# Nanobody recognition of an exposed strand surface

A binder that covers exposed hydrophobic side chains must fit them closely while accommodating the polar groups around them. This site on a bacterial glyoxalase-like domain protein posed that problem for a nanobody.

Target sequence: MKHLANWIEIPVINLDRAIEFYSKILGVEFHRMEIGPIKYAIFPSDDSFNCGALVQGESYSPSDNGIIVYLDGGEDLDKILQKVETADGQIVMKKTFLSSEAGYIGFFIDTEGNRVGLQNP

Starting nanobody: EVQLQASGGGLVQAGGSLRLSCAASRSLSEFMLNGWYRQAPGKQRELVASITDDGSTKYPDSVKGRFAISRDNAENTVYLQMNSLKPEDTAVYYCNTFSPGRGLFWGQGTQVTVSS

A model of the two together, with the target as the first chain:
Amino acid sequence: MKHLANWIEIPVINLDRAIEFYSKILGVEFHRMEIGPIKYAIFPSDDSFNCGALVQGESYSPSDNGIIVYLDGGEDLDKILQKVETADGQIVMKKTFLSSEAGYIGFFIDTEGNRVGLQNP
Amino acid sequence: EVQLQASGGGLVQAGGSLRLSCAASRSLSEFMLNGWYRQAPGKQRELVASITDDGSTKYPDSVKGRFAISRDNAENTVYLQMNSLKPEDTAVYYCNTFSPGRGLFWGQGTQVTVSS
């Protein structure tokens, strides 16, 4: 198993709002796609492997419960967390040290209601 | 991983036609959506045609009636037939393929230049 996950979907209620939030905190641009009534915003990737999308559709409900994805915290996850509140999200765990092996983590709630992690190993 | 090879671009007079090809390194039946996009200098990449695995197509108004996308699963190739070309169609054209669970893959661009 090369990677634990092949594809990750973050459910959203309002794709435009979610794109604005994630673009602001992560500094990335999304590519939009539609298949029938389902709308996707694809996270950028630097290689032949794409890891996921923001997805708007009938069966896609945001939640602050359940599976937690930890996004790449970049050089310092505080640079991302500092943008969360100005992008209308909510910080729910500030940068917290776990161990020399795991590094730092933090949590936020996005504009859609998902609880999402950040990690610097 | 999927490799996409776009070809068929070139220089053409206004009112002319071109056919673009996008050859895939894997079976197209593995993907739900194929598309052609274009990008002119200084502009955002825009969709010009898409086709789903069930044959449904979508076109923006700027090319509707002039462009036609098709998919040949036996040749693993997606085509874009471009008719009644205008100088405004001048751009680099890119093909892509997409499915949830597999991801989004882009081919290299092919230049289309329409002279007046």
């Amino acid at each position: 198993m090369k990677h634990l996950a092949n594809w990750i979907e973050i459910p959203v209620i309002n794709l435009d709002r979610a794109i604005e939030f994630y673009s602001k905190i992560l500094g990335v641009e999304f590519h939009r796609m539609e298949i029938g009534p389902i709308k996707y915003a694809i996270f950028p990737s630097d290689d032949s492997f794409n890891c996921g999308a923001l997805v708007q559709g009938e069966s896609y409900s945001p939640s602050d419960n359940g599976i937690i994805v930890y996004l790449d915290g970049g050089e310092d996850l505080d640079k991302i967390l500092q943008k969360v509140e100005t992008a209308d999200g909510q910080i729910v765990m500030k940068k917290t040290f776990l161990s020399s092996e795991a590094g730092y983590i933090g949590f936020f709630i996005d504009t859609e209601g998902n609880r999402v992690g950040l990690q610097n190993p | 991983e999927v490799q996409l090879q776009a070809s068929g671009g070139g220089l053409v007079q206004a009112g002319g036609s071109l056919r673009l090809s996008c050859a895939a390194s894997r079976s197209l039946s593995e993907f739900m959506l194929n598309g052609w996009y274009r990008q002119a200098p200084g502009k955002q990449r825009e969709l010009v045609a898409s086709i789903t695995d069930d044959g449904s197509t979508k076109y923006p108004d700027s090319v509707k009636g002039r462009f036609a996308i098709s998919r040949d699963n036996a040749e693993n190739t997606v085509y874009l037939q471009m008719n009644s070309l205008k100088p405004e169609d001048t751009a680099v054209y890119y093909c892509n393929t997409f499915s949830p669970g597999r991801g989004l893959f882009w081919g290299q661009g092919t230049q289309v230049t329409v002279s007046s």

The target's strands presented M33, I35, Y40 and I42, together with the more polar H31 and E34, while its loops added W7 and N50. All structures and binding effects described here were computed rather than measured. Each trial modified the parent sequence, meaning the best design up to that point.

## 1. L33->Y and N96->T

Combining L33->Y in CDR1 with N96->T in CDR3 left computed binding about level, and neither was kept. Tyrosine lay against target M33 and I35, as leucine had. Threonine lost asparagine's marginal contacts with target H31 and M33, and binder P100 stopped touching target I35.

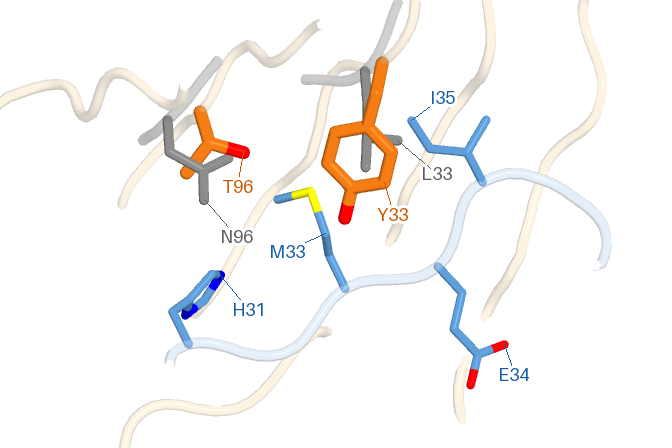
L33->Y and N96->T near target H31, M33, E34 and I35, with old side chains gray, new ones orange and target residues blue. Dashes in these pictures mark polar contacts in a single prediction; the description keeps to bonds found in a majority of the models.

## 2. K58->H and F98->Y

The variant carrying K58->H in CDR2 and F98->Y in CDR3 scored far below the parent sequence. K58 had formed a salt bridge with target E34, and F98 had nestled among target W7, M33, I35, Y40 and I42. No reliable binding geometry emerged. Losing the charge or burying a hydroxyl could each have been costly.

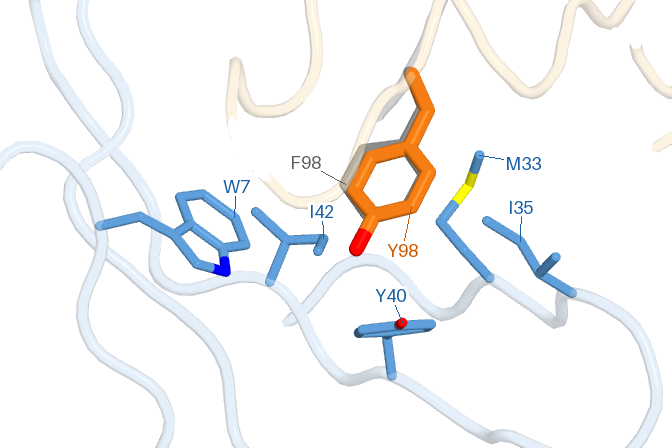
F98->Y overlaid on the parent's pose, among target W7, M33, I35, Y40 and I42.

## 3. F98->Y and P100->E

With F98->Y and P100->E, both in CDR3, computed binding went down. Proline had rested against target I35 and Y40, which F98 also touched. Both substitutions added polarity at a largely nonpolar patch, a plausible penalty, although the variant could not be placed with confidence.

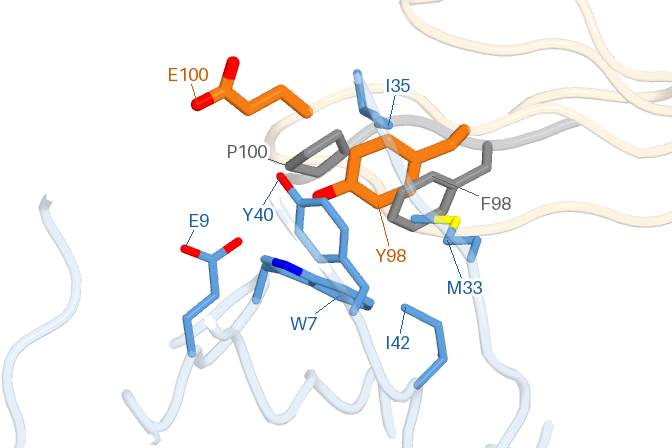
F98->Y and P100->E with target W7, E9, M33, I35, Y40 and I42.

## 4. N96->D and P100->M

Together, N96->D and P100->M were predicted to destabilize the complex greatly, and the new contacts were uncertain. Aspartate brought a charge where asparagine had grazed target H31 and M33. Methionine remained nonpolar but lacked proline's backbone constraint, which may have held the loop against target I35 and Y40.

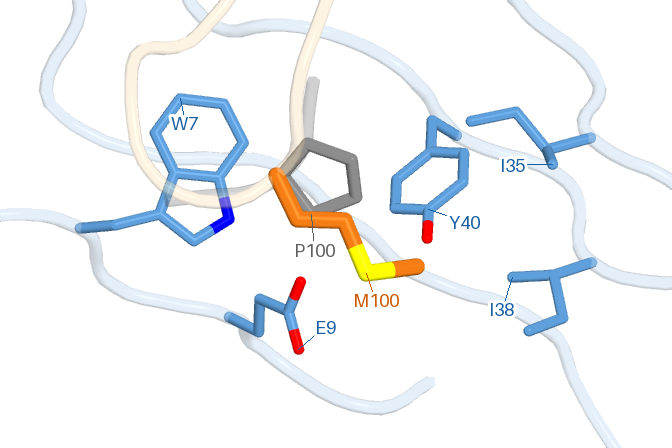
P100->M superimposed on the parent's pose, near target W7, E9, I35, I38 and Y40.

## 5. M32->W

The single CDR1 substitution M32->W underperformed the parent sequence in silico. Methionine had leaned on target I35, whereas the tryptophan variant found no dependable orientation. A bulky, rigid indole may have fitted poorly in that space.

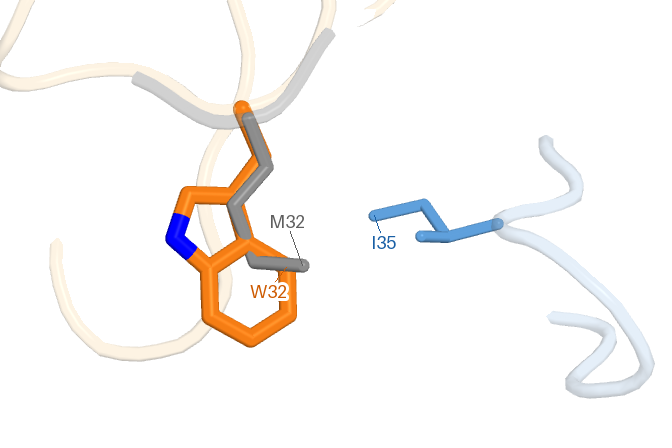
M32->W beside target I35.

## 6. F98->W and G101->P

Introducing F98->W and G101->P into CDR3 sent computed binding sharply down, leaving no trustworthy pose. Tryptophan may have been too large for the hydrophobic cluster around F98. Alternatively, proline may have distorted the loop where glycine had skimmed target N6 and W7.

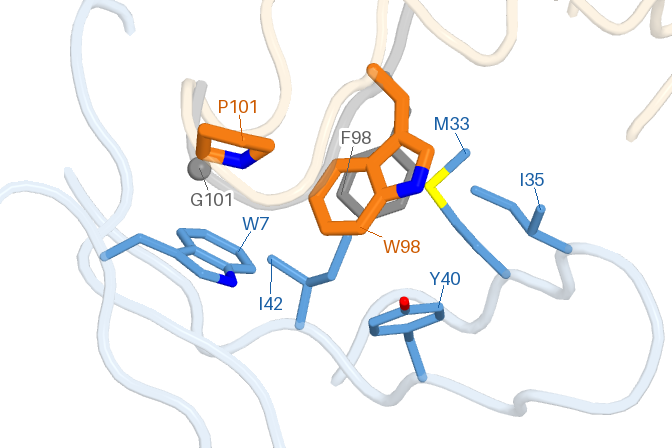
F98->W and G101->P with target W7, M33, I35, Y40 and I42.

## 7. L104->V

The CDR3 substitution L104->V scored about the same as the parent sequence and was not retained. The shorter valine kept leucine's contacts with target M33 and I42, but not its packing against target H31 or its backbone hydrogen bond to target N50. Binder Y37 also lost its hydrogen bond to target H31, apparently at little net cost.

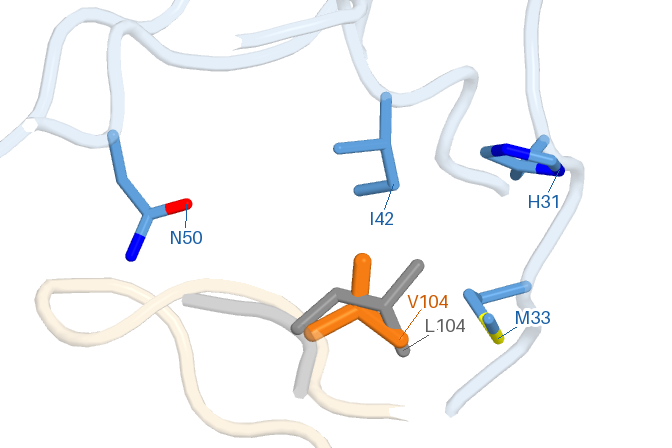
L104->V among target H31, M33, I42 and N50.

## 8. L33->Y and L104->V

Pairing L33->Y with L104->V outperformed the parent sequence in silico, and both were carried forward. Y33 touched target E34 as well as M33 and I35. V104 gave up target H31 but preserved the contacts with M33 and I42 and the backbone hydrogen bond to N50.

In the binder's framework, Y37 left target H31 and hydrogen-bonded to the backbone of target R32, while Q44 met target E29 and R45 met target H31. Since valine alone had been neutral, tyrosine appeared to help in its company, perhaps by seating the framework differently.

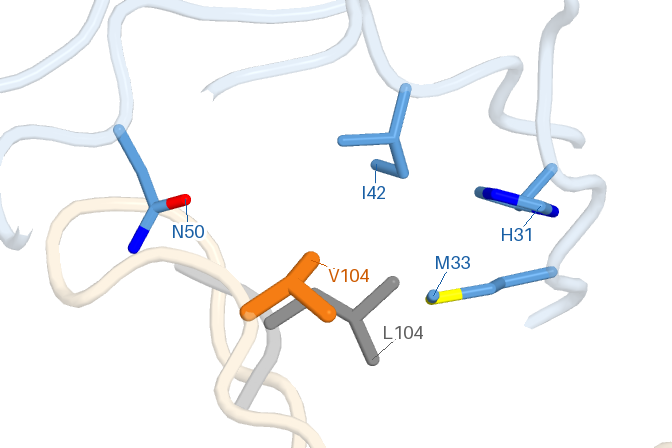
L104->V in the double variant, with target H31, M33, I42 and N50.

## 9. G101->V and F105->P

The CDR3 pair G101->V and F105->P scored far below the new parent sequence. G101 had only brushed target N6 and W7, and F105 target N50, yet the variant had no convincing placement. The cause may have been loop shape, since both replacements restrict the backbone.

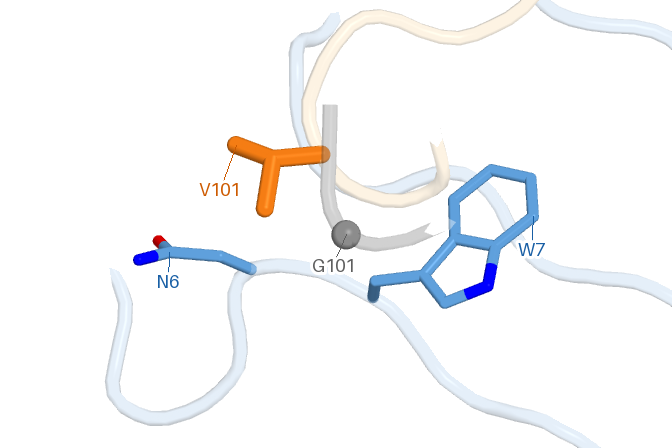
G101->V near target N6 and W7.

## 10. G101->Y

On its own, G101->Y was predicted to destabilize the complex. The large ring made only glancing contact with target W7 and none with N6, and a new backbone hydrogen bond from binder P100 to target W7 did not compensate. Glycine's small size or conformational freedom probably mattered more.

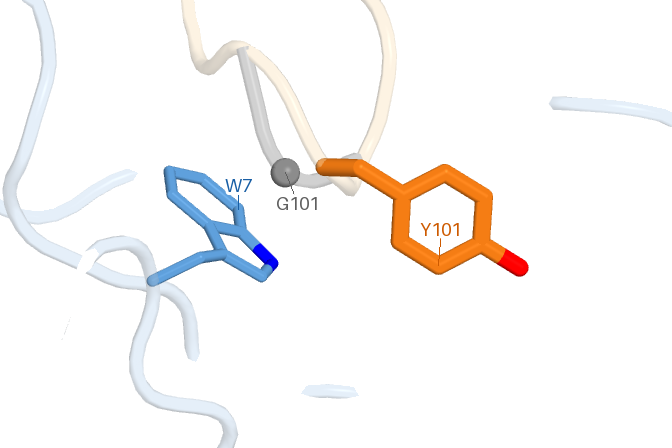
G101->Y beside target W7.

## 11. R102->K and F105->W

After the CDR3 substitutions R102->K and F105->W, computed binding went up, and both entered the parent sequence. Lysine, like arginine, scarcely reached target N50, while tryptophan lost even phenylalanine's faint contact with that residue. The contacts did not explain the gain, and neither substitution was tested alone.

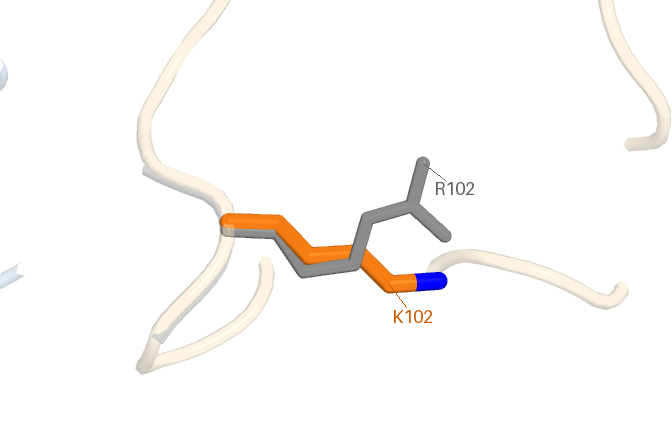
R102->K, with no target residue close enough to be drawn.

## 12. N96->T

Made alone in this background, N96->T was predicted to stabilize the complex and was kept. Asparagine had hardly touched target M33, whereas threonine packed against it. Binder Y37 also gained contact with that methionine, and binder V104 with target W7. Threonine's methyl group plausibly suited this nonpolar neighborhood. In trial 1 it had made no steady contact, so its benefit seemed to depend on the surrounding sequence.

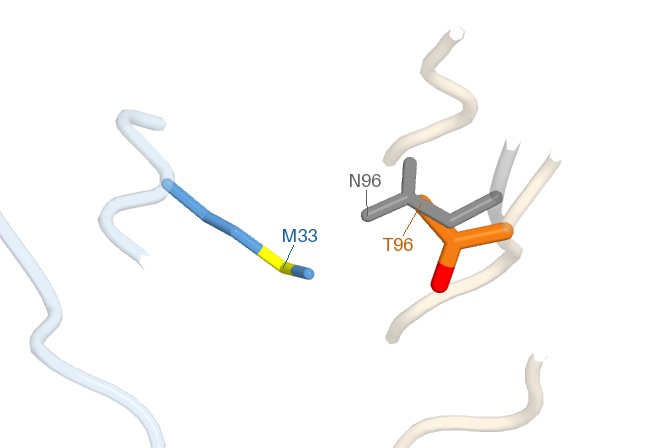
N96->T next to target M33.

## 13. Y33->D and F98->V

A variant with Y33->D and F98->V underperformed the parent sequence in silico by a wide margin. The two rings had covered target M33 and I35, with F98 extending to target W7, Y40 and I42. The resulting pose was unreliable, but a carboxylate and a small aliphatic group were unlikely to replace that surface.

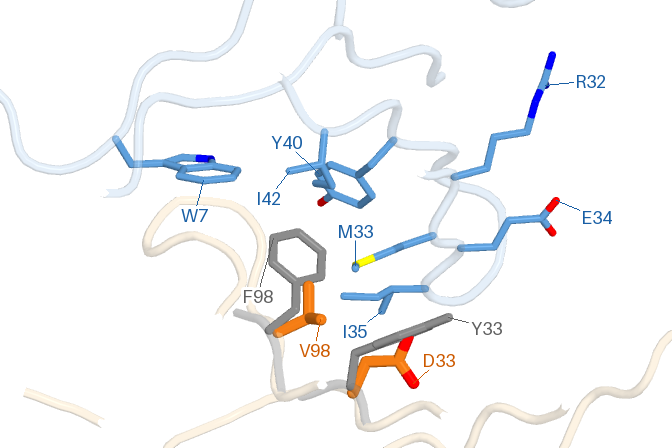
Y33->D and F98->V laid onto the parent's pose, with target W7, R32, M33, E34, I35, Y40 and I42.

## 14. P100->R and V104->I

With P100->R and V104->I, computed binding fell steeply. Arginine exchanged proline's packing against target I35 and Y40 for a salt bridge to target E9 and hydrogen bonds to target Y40 and Y60. Isoleucine kept target I42, lost W7 and made a backbone hydrogen bond to N50.

Elsewhere, binder Y33 lost target E34, and binder Y37 lost target R32 and M33. The added polar interactions, which require shedding water, apparently could not repay these disruptions.

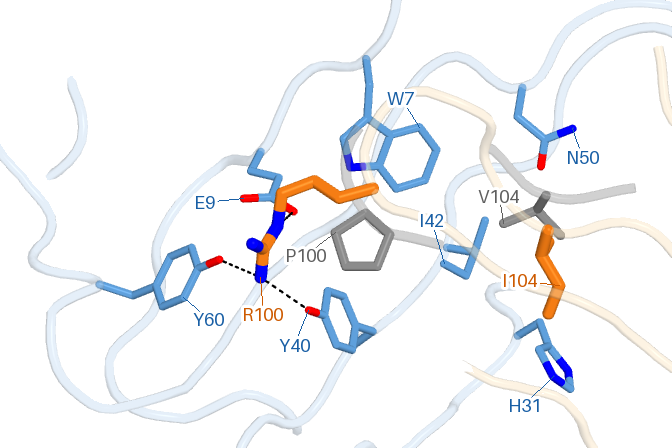
P100->R and V104->I with target W7, E9, H31, Y40, I42, N50 and Y60.

## 15. Y33->W and V104->T

The combination of Y33->W and V104->T scored far below the parent sequence. Tryptophan still covered target M33 and I35, but hydrogen-bonded to the backbone of E34 instead of packing against that residue. Threonine touched target M33 and I42, where valine had touched W7 and I42. Binder Y37 and W106 both lost target M33. Poorer enclosure of that methionine, or a hydroxyl among nonpolar groups, may have been responsible.

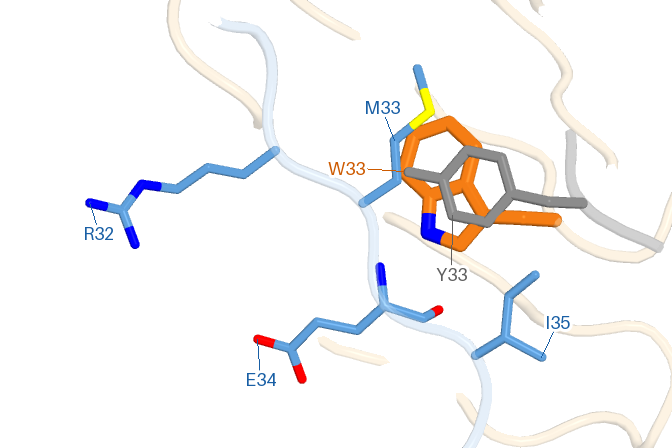
Y33->W alongside target R32, M33, E34 and I35.

## 16. M32->I

The substitution M32->I left computed binding essentially unchanged, so methionine stayed. Isoleucine met target I35 just as methionine had, suggesting that either medium-sized nonpolar side chain served.

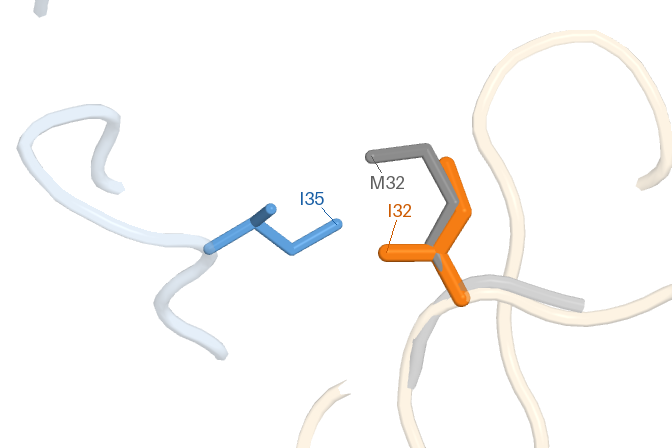
M32->I beside target I35.

## The resulting design

The best design came from trial 12 and carried L33->Y, N96->T, R102->K, L104->V and F105->W. It scored far above the starting nanobody, and its interface was predicted with moderate confidence.

Final sequence: EVQLQASGGGLVQAGGSLRLSCAASRSLSEFMYNGWYRQAPGKQRELVASITDDGSTKYPDSVKGRFAISRDNAENTVYLQMNSLKPEDTAVYYCTTFSPGKGVWWGQGTQVTVSS

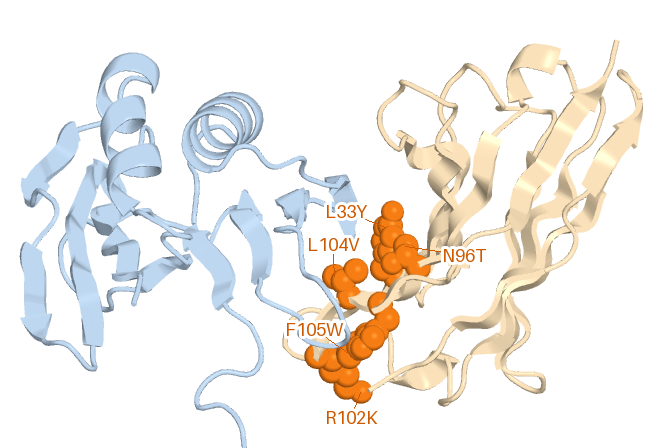
The whole final complex, with the target pale blue, the binder pale orange and side chains that differ from the start as orange spheres.

## What the target asked of a binder

The predictions favored close, largely nonpolar coverage of target M33 and I35. On the binder, this meant phenylalanine at 98 and proline at 100, supported by tyrosine at 33 and a medium-sized hydrophobic residue at 32. Compact, branched side chains at 96 and 104 completed the packing, although their value appeared to depend on context.

Around that center, the favored model retained a positive charge at binder K58 opposite target E34. The framework also took part, with Y37 bonding to the backbone of target R32, Q44 and R45 meeting target E29, and W106 covering target H31 and M33.

The predictions argued against bulky rings at binder positions 32 and 101, where methionine and glycine fared better. Every variant that replaced F98 or P100 also scored lower, though always with a second substitution present. Overall, they favored preserving the hydrophobic fit and the shape of CDR3 over adding polar bonds at their expense.